# A minibinder against a MerR family regulator

The target was a MerR family transcriptional regulator from Pseudomonadota.

Target sequence: MKIADVSRKTGLSAHTIRYYEKQGLVKAPSKDASGHRAFNEKDVELLNWVACLKKSGMSLNKIKTYVAAFDAEDNPLATDILEQHLLKLKQQLVDIHHYIDVTDVKIKRLKSLT

Starting binder sequence: SEKEELYRYARRLRRDGVPKKTFDVIMDIIEHYGDKGPAEIREFLERLERQNKYYRRMRRQYGLPPADEEQ

Folding the sequences together gives this model.
Amino acid sequence: MKIADVSRKTGLSAHTIRYYEKQGLVKAPSKDASGHRAFNEKDVELLNWVACLKKSGMSLNKIKTYVAAFDAEDNPLATDILEQHLLKLKQQLVDIHHYIDVTDVKIKRLKSLT
Amino acid sequence: SEKEELYRYARRLRRDGVPKKTFDVIMDIIEHYGDKGPAEIREFLERLERQNKYYRRMRRQYGLPPADEEQ
């Protein structure tokens, strides 16, 4: 599939997809008979996963390390990186609970001033 | 042990008004990560303690009951 199809499937701009390729977050796709980038389903799956990690707050350097560990079949390292990320996500969940509670109290205060 | 100290700290936060749904996530964190990163988890709990004190003070200043009495 072409980069426009990948962009639609992942929600990533073509610019972002090329940037991820340049940064080594994903390998360059093969080229078709016309010399255009040809992405397969595994390329799309990796892009979706990398985008998920990025959107959930993993740094680009940590994502690079994770992808390199995964490609090298260094499962202990890849697992450790994801376990640390999951810990950060659980901590963020606790923080969001607090932000909701504080915001709710502020709303109640504002409503009481009327 | 450091993990048991973390559990005791979390239970104190619960007694100090941290909501049950937040406490349940904290207990899950300690269960799964308490042996691997106790110092990081302690720093996290210390920040939560400051946040909870702020929240309780704000409720008191606005004349609201303690949050756990509303549940």
């Amino acid at each position: 599939m072409k980069i426009a199809d990948v962009s639609r499937k992942t929600g990533l701009s073509a610019h972002t997809i090329r940037y991820y390729e340049k940064q080594g977050l994903v390998k360059a796709p093969s080229k078709d008979a016309s010399g255009h980038r040809a992405f397969n389903e595994k390329d799309v799956e990796l892009l979706n996963w990398v985008a998920c990690l990025k959107k959930s707050g993993m740094s680009l350097n940590k994502i690079k390390t994770y992808v390199a560990a995964f490609d090298a079949e260094d499962n202990p390292l890849a697992t450790d990186i994801l376990e640390q990320h999951l810990l950060k996500l659980k901590q963020q969940l606790v923080d969001i609970h607090h932000y909701i509670d504080v915001t709710d109290v502020k709303i109640k205060r504002l409503k009481s001033l009327t | 042990s450091e993990k048991e100290e973390l559990y005791r700290y979390a239970r104190r936060l619960r007694r100090d008004g941290v909501p049950k749904k937040t406490f349940d996530v904290i207990m899950d964190i300690i269960e799964h990560y308490g042996d691997k990163g106790p110092a990081e988890i302690r720093e996290f709990l210390e920040r939560l303690e400051r946040q909870n004190k702020y929240y309780r003070r704000m409720r008191r200043q606005y004349g609201l009951p303690p949050a756990d009495e509303e549940q």

All structures and outcomes here were computed predictions, and none was tested at the bench.

## The contacts with target D95 and L87

The first step was R47->L, in binder helix 3, where the arginine formed a salt bridge with target D95. With this mutation, the target was predicted to be held far more weakly, and the starting design remained the baseline. The variant could not be placed reliably on the target. Leucine offers a carboxylate neither charge nor hydrogen bonds, so the binder had probably lost an anchor.

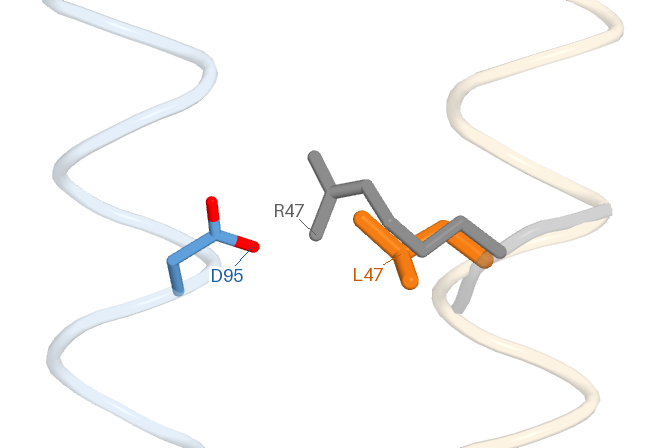
R47->L laid onto the earlier pose beside target D95, with the old side chain gray, the new one orange and the target blue. Only one of the repeated predictions is pictured each time, with dashes for its possible hydrogen bonds; the text goes by what most predictions agree on, which may be fewer bonds.

G37->N added a side chain in the loop between binder helices 2 and 3, where glycine had no lasting contact. The modeled complex suggested tighter binding, and this became the baseline. N37 rested against target L87, plausibly covering more of that hydrophobic side chain. Farther away, binder Y55 lost target V105, while binder R59 no longer sat near the like charge of target K108.

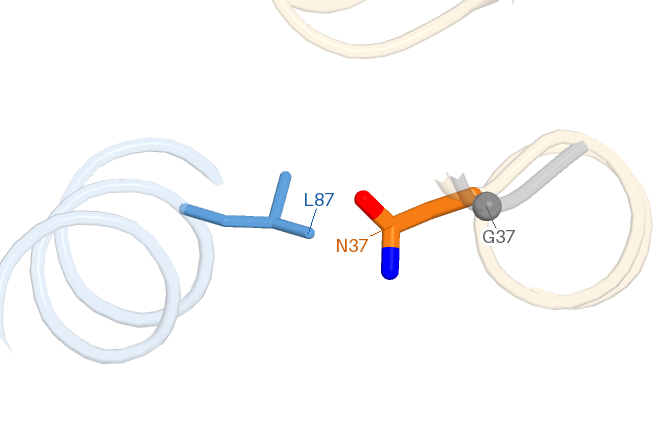
G37->N with target L87.

## Along the target helix at V105, V94 and D95

L64->K changed a residue in the loop after binder helix 3 that lay against target V105. Binding was predicted to weaken, so leucine stayed. K64 found no stable partner, binder M58 lost target V102, and binder Y62 lost both target V105 and its hydrogen bond to target K106. New contacts from binder I26 and N37 to target V94 and Q84, respectively, apparently did not compensate. The leucine may have helped seat this end of the interface.

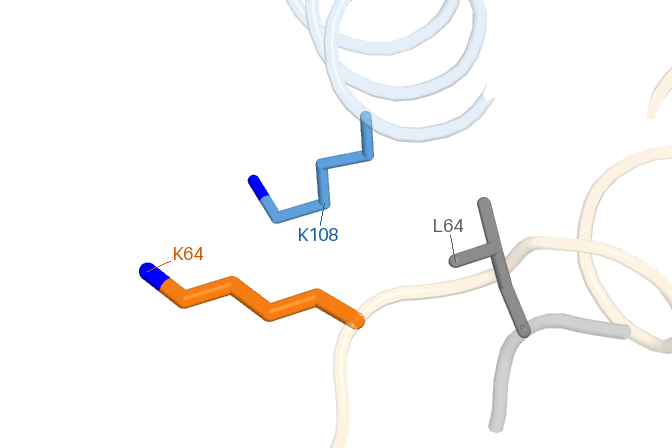
L64->K near target K108, with the old binder laid onto the new pose.

V25->Q replaced a valine in binder helix 2 that nestled among target K90, L93 and V94. The model suggested little effect on recognition, and the baseline stood. Of those partners, Q25 kept only V94. Elsewhere, binder E40 reached target L87, binder Q51 hydrogen-bonded to target D95, and binder Y55 regained target V105, perhaps offsetting the local loss.

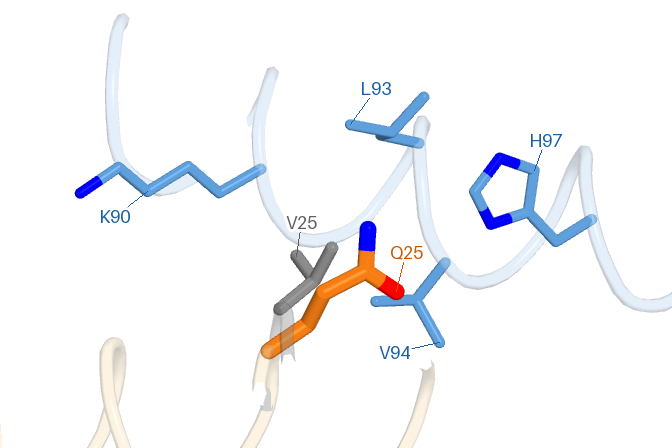
V25->Q with target K90, L93, V94 and H97.

R47->Y put an aromatic ring in place of the arginine paired with target D95. Predicted affinity fell steeply, and the mutation was dropped. No dependable binding arrangement emerged. Tyrosine can donate a hydrogen bond, but its rigid, neutral side chain was presumably a poor substitute for a flexible cation.

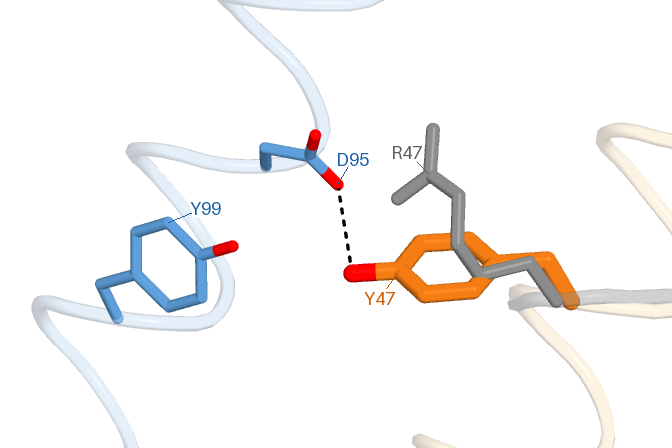
R47->Y with target D95 and Y99.

## Binder helix 2 and its neighbors

T22->Y/Y33->E altered both ends of helix 2. T22 had touched target V94, while Y33 lay against target E83 and L87 and hydrogen-bonded to the E83 backbone. The pair was predicted to hold the target much more weakly and was not kept. The binder's position became uncertain. A glutamate beside target E83 could have been repelled, though this step could not separate the two mutations.

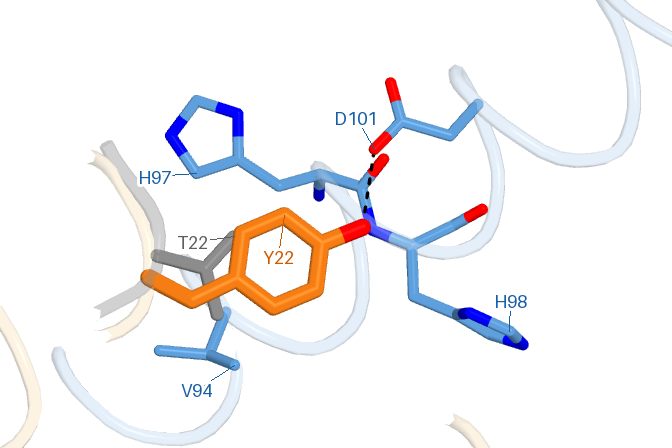
T22->Y with target V94, H97, H98 and D101.

T22->W changed only the threonine against target V94. The modeled complex suggested essentially unchanged binding, so T22 remained. Tryptophan kept that contact, reached target H98 and hydrogen-bonded to target D101, all without net benefit. Room for so large a ring hinted that Y33->E had been the greater problem in the preceding pair.

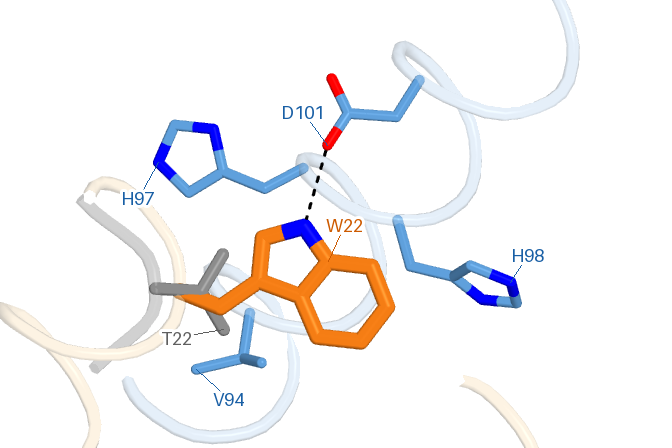
T22->W with target V94, H97, H98 and D101.

Y33->H put a smaller ring where tyrosine had contacted target E83 and L87. With histidine introduced, binding was predicted to improve, and the variant became the baseline. H33 gave up target E83, kept L87, gained L86 and hydrogen-bonded to K90. A compact polar ring seemed to suit this spot, covering the leucines while offering the lysine a partner.

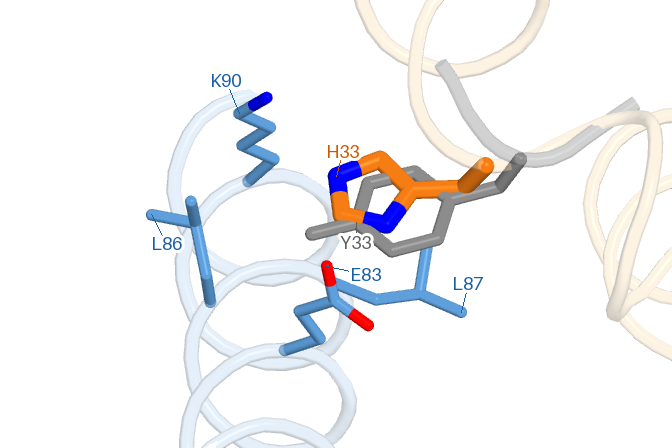
Y33->H with target E83, L86, L87 and K90.

K21->N/R47->Y removed two positive charges. Binder K21 had leaned on target H97 and paired with target D101, and binder R47 had paired with target D95. The model suggested severely hindered recognition, and neither mutation was retained. There was no trustworthy complex to inspect. R47->Y alone had already caused a large loss, so little could be inferred about N21.

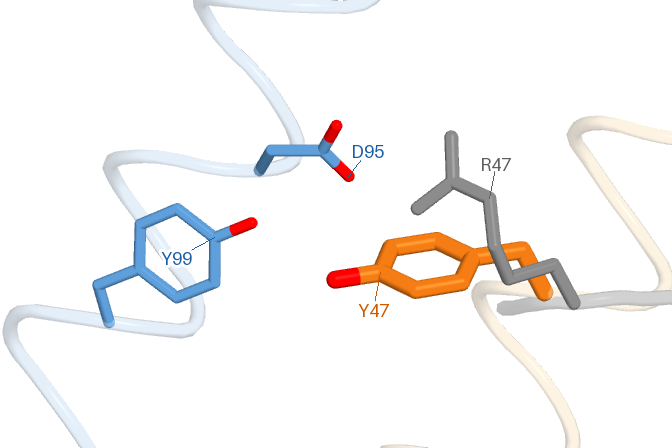
R47->Y laid onto the earlier pose, with target D95 and Y99.

H32->N/H33->W replaced adjacent binder histidines. H32 had only grazed target K90, whereas H33 hydrogen-bonded to it and covered target L86 and L87. Computed affinity held steady, leaving the baseline in place. N32 made no persistent contact, while W33 spread across target E83, L86, L87 and K90 and hydrogen-bonded to the E83 backbone. Tryptophan appeared able to stand in for histidine, at least alongside N32.

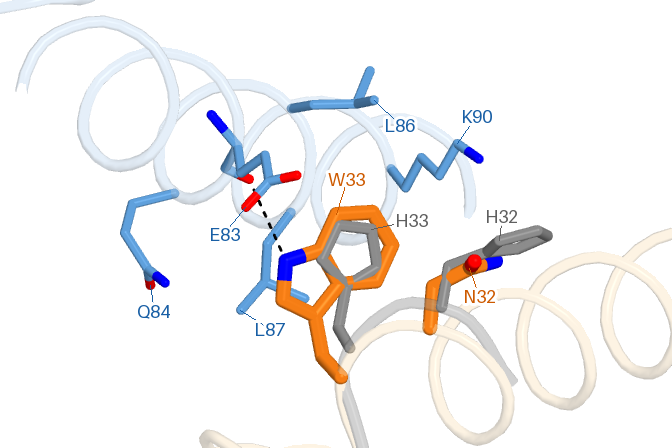
H32->N/H33->W with target E83, Q84, L86, L87 and K90.

T22->S/L48->V shortened two side chains that met target V94, one from helix 2 and one from helix 3. The target was predicted to be held more tightly, and both mutations entered the baseline. S22 hydrogen-bonded to target H97, as T22 had in the starting design, and V48 only brushed target V94. Binder I26 now met target V94, binder E40 met target L87, and binder Q51 hydrogen-bonded to target D95. The smaller residues may have let the helices settle better, but neither could be credited alone.

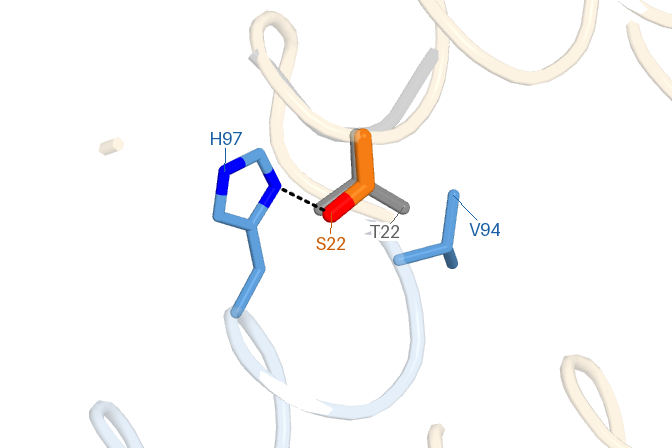
T22->S with target V94 and H97.

## The face of binder helix 3

Y55->S removed a ring that lay across target D101, V102 and V105. The modeled complex suggested no real change in binding, and tyrosine was retained. S55 hydrogen-bonded to target D101. Binder R59 gained a salt bridge to that aspartate and a contact with target V105, and binder R47 hydrogen-bonded to target Q91. R59 probably took over part of the ring's role.

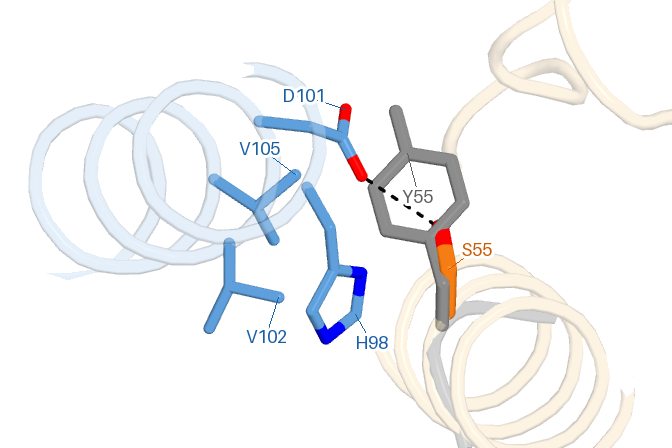
Y55->S with target H98, D101, V102 and V105.

Y55->Q tried a longer polar residue over the same patch of target D101, V102 and V105. Binding was expected to stay about the same, so the baseline held. Q55 merely skimmed target H98 and D101, and binder E70 came near the like charge of D101. Binder R59 again engaged target D101 and V105, supporting the idea of compensation by a neighbor.

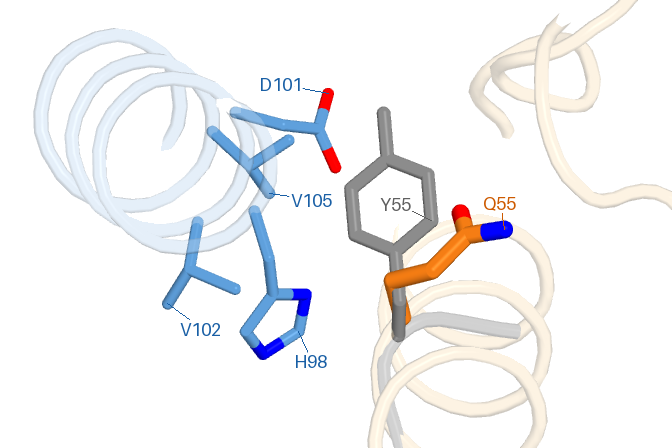
Y55->Q with target H98, D101, V102 and V105.

Q51->Y replaced a glutamine that hydrogen-bonded to target D95 and rested on target H98. The model suggested that recognition was largely unaffected, and Q51 stayed. Tyrosine preserved both interactions and also lay against D95. Binder N37 and R47 gained hydrogen bonds to target Q84 and Q91, respectively, while binder I26 lost target V94. The two side chains seemed to do much the same job.

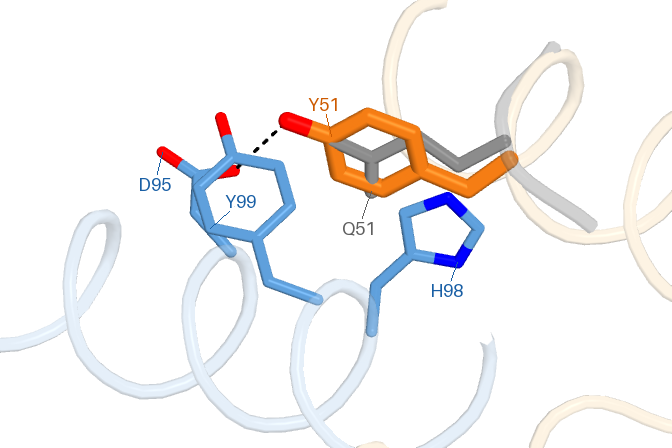
Q51->Y with target D95, H98 and Y99.

E40->D shortened an acid that touched target L87, formed a salt bridge with K88 and hydrogen-bonded to Q91. Predicted affinity remained level, and the mutation was not carried forward. D40 kept only the bond to target Q91. The lost salt bridge may have been worth little, as is common when water competes for the charges.

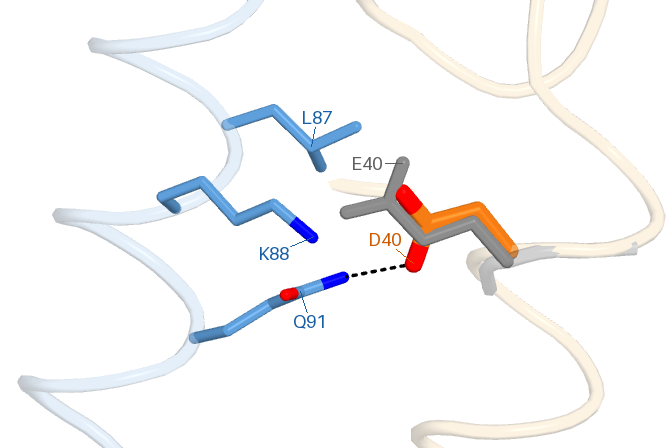
E40->D with target L87, K88 and Q91.

## Around target L87, D95 and V102

H33->R/Y54->W exchanged the histidine at target L86, L87 and K90, together with a helix 3 tyrosine on target V102. The variant was predicted to hold the target more weakly and was set aside. R33 kept target L87 and formed salt bridges with target D80 and E83, while binder K36 lost its bridge to E83. W54 touched target H98 and V102, and binder I29 gained target L87. Arginine may have abandoned useful contacts only to compete with binder K36, although W54 could have contributed to the loss.

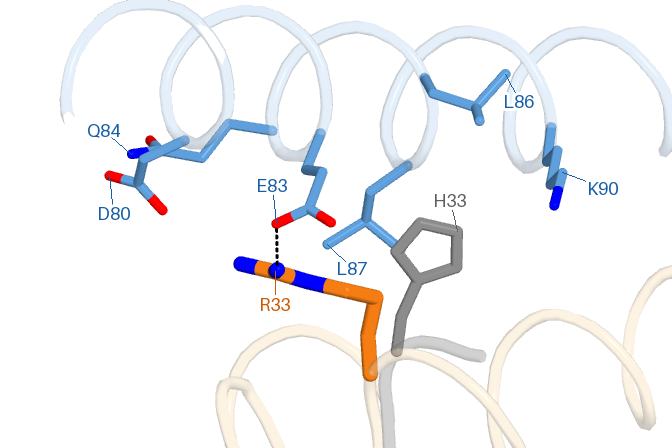
H33->R with target D80, E83, Q84, L86, L87 and K90.

R47->Q/Q71->D changed the arginine paired with target D95 and the binder's C-terminal residue, which scarcely reached target D101. The modeled complex suggested looser binding, so the baseline stood. Q47 still hydrogen-bonded to target D95, and D71 had no regular partner. That neutral bond might explain a milder loss than with leucine or tyrosine, but the baseline had since changed and the effect of D71 was not isolated.

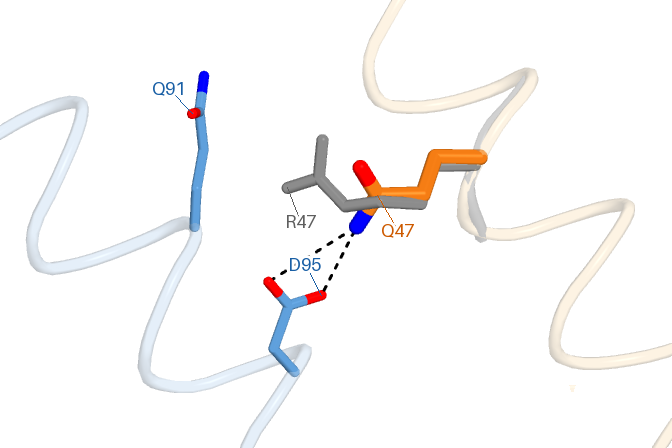
R47->Q with target Q91 and D95.

H33->I put a branched aliphatic residue where histidine covered target L86 and L87 and hydrogen-bonded to target K90. Binding was predicted to weaken, and histidine was kept. I33 made no sustained contact with the target. Hydrophobicity alone seemed insufficient here, probably because isoleucine lacked the ring's reach and polar edge.

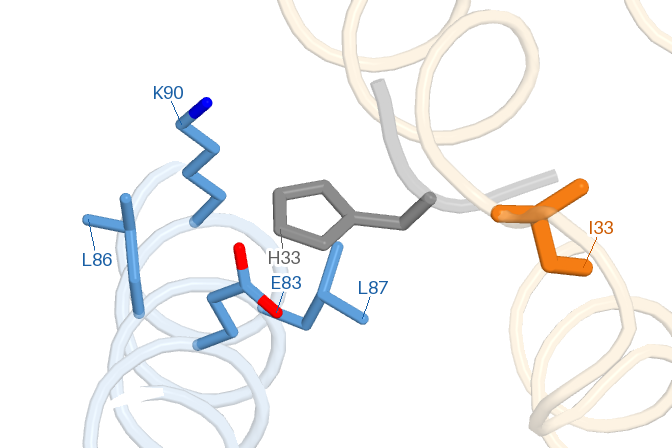
H33->I with target E83, L86, L87 and K90.

Y54->I replaced the binder tyrosine resting on target V102. The model suggested about the same recognition, and the baseline was unchanged. I54 had no consistent target contact, implying that the ring contributed little, perhaps because binder Y55 and M58 also covered target V102.

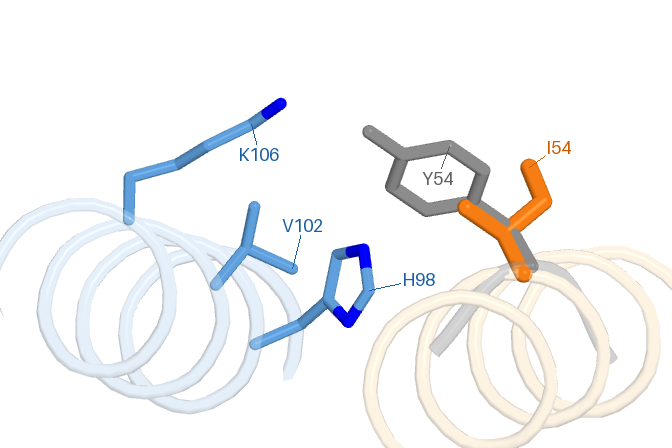
Y54->I with target H98, V102 and K106.

## The interface as a whole

The best-ranked design carried T22->S/Y33->H/G37->N/L48->V. It was predicted to bind far better than the start, with a confidently modeled interface.

Final binder sequence: SEKEELYRYARRLRRDGVPKKSFDVIMDIIEHHGDKNPAEIREFLERVERQNKYYRRMRRQYGLPPADEEQ

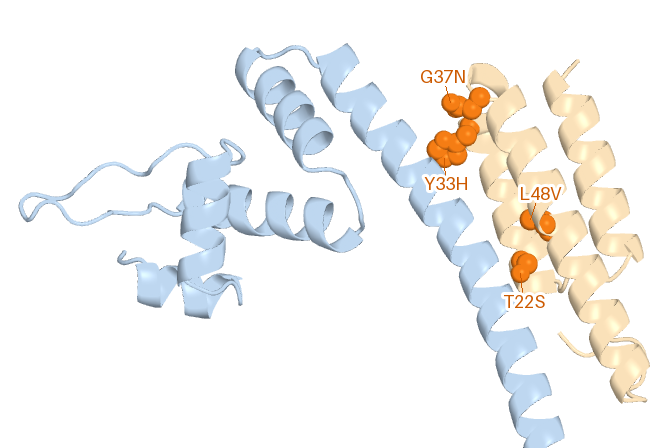
The final complex, with the target pale blue, the binder pale orange and the side chains that differ from the start as orange spheres.

The predictions favored two binder helices lying along the target's helical surface from D80 to R109. The clearest preference was for arginine at binder position 47, opposite target D95. Binder position 33 did best with a hydrogen-bonding ring reaching target L86, L87 and K90, and position 37 with asparagine rather than glycine against target L87. The smaller binder pair S22 and V48 was favored together, with binder V25, I26 and F44 supplying hydrophobic cover for target V94. At target V105, the predictions preferred binder L64 alongside M58 and Y62.

Binder positions 25, 40, 51, 54 and 55 tolerated the single mutations tried, and extra contacts did not reliably raise predicted affinity. The predictions argued against removing the positive charge at binder position 47, placing lysine at 64 or placing isoleucine at 33. Less certainly, since those mutations came in pairs, they also disfavored glutamate or arginine at 33.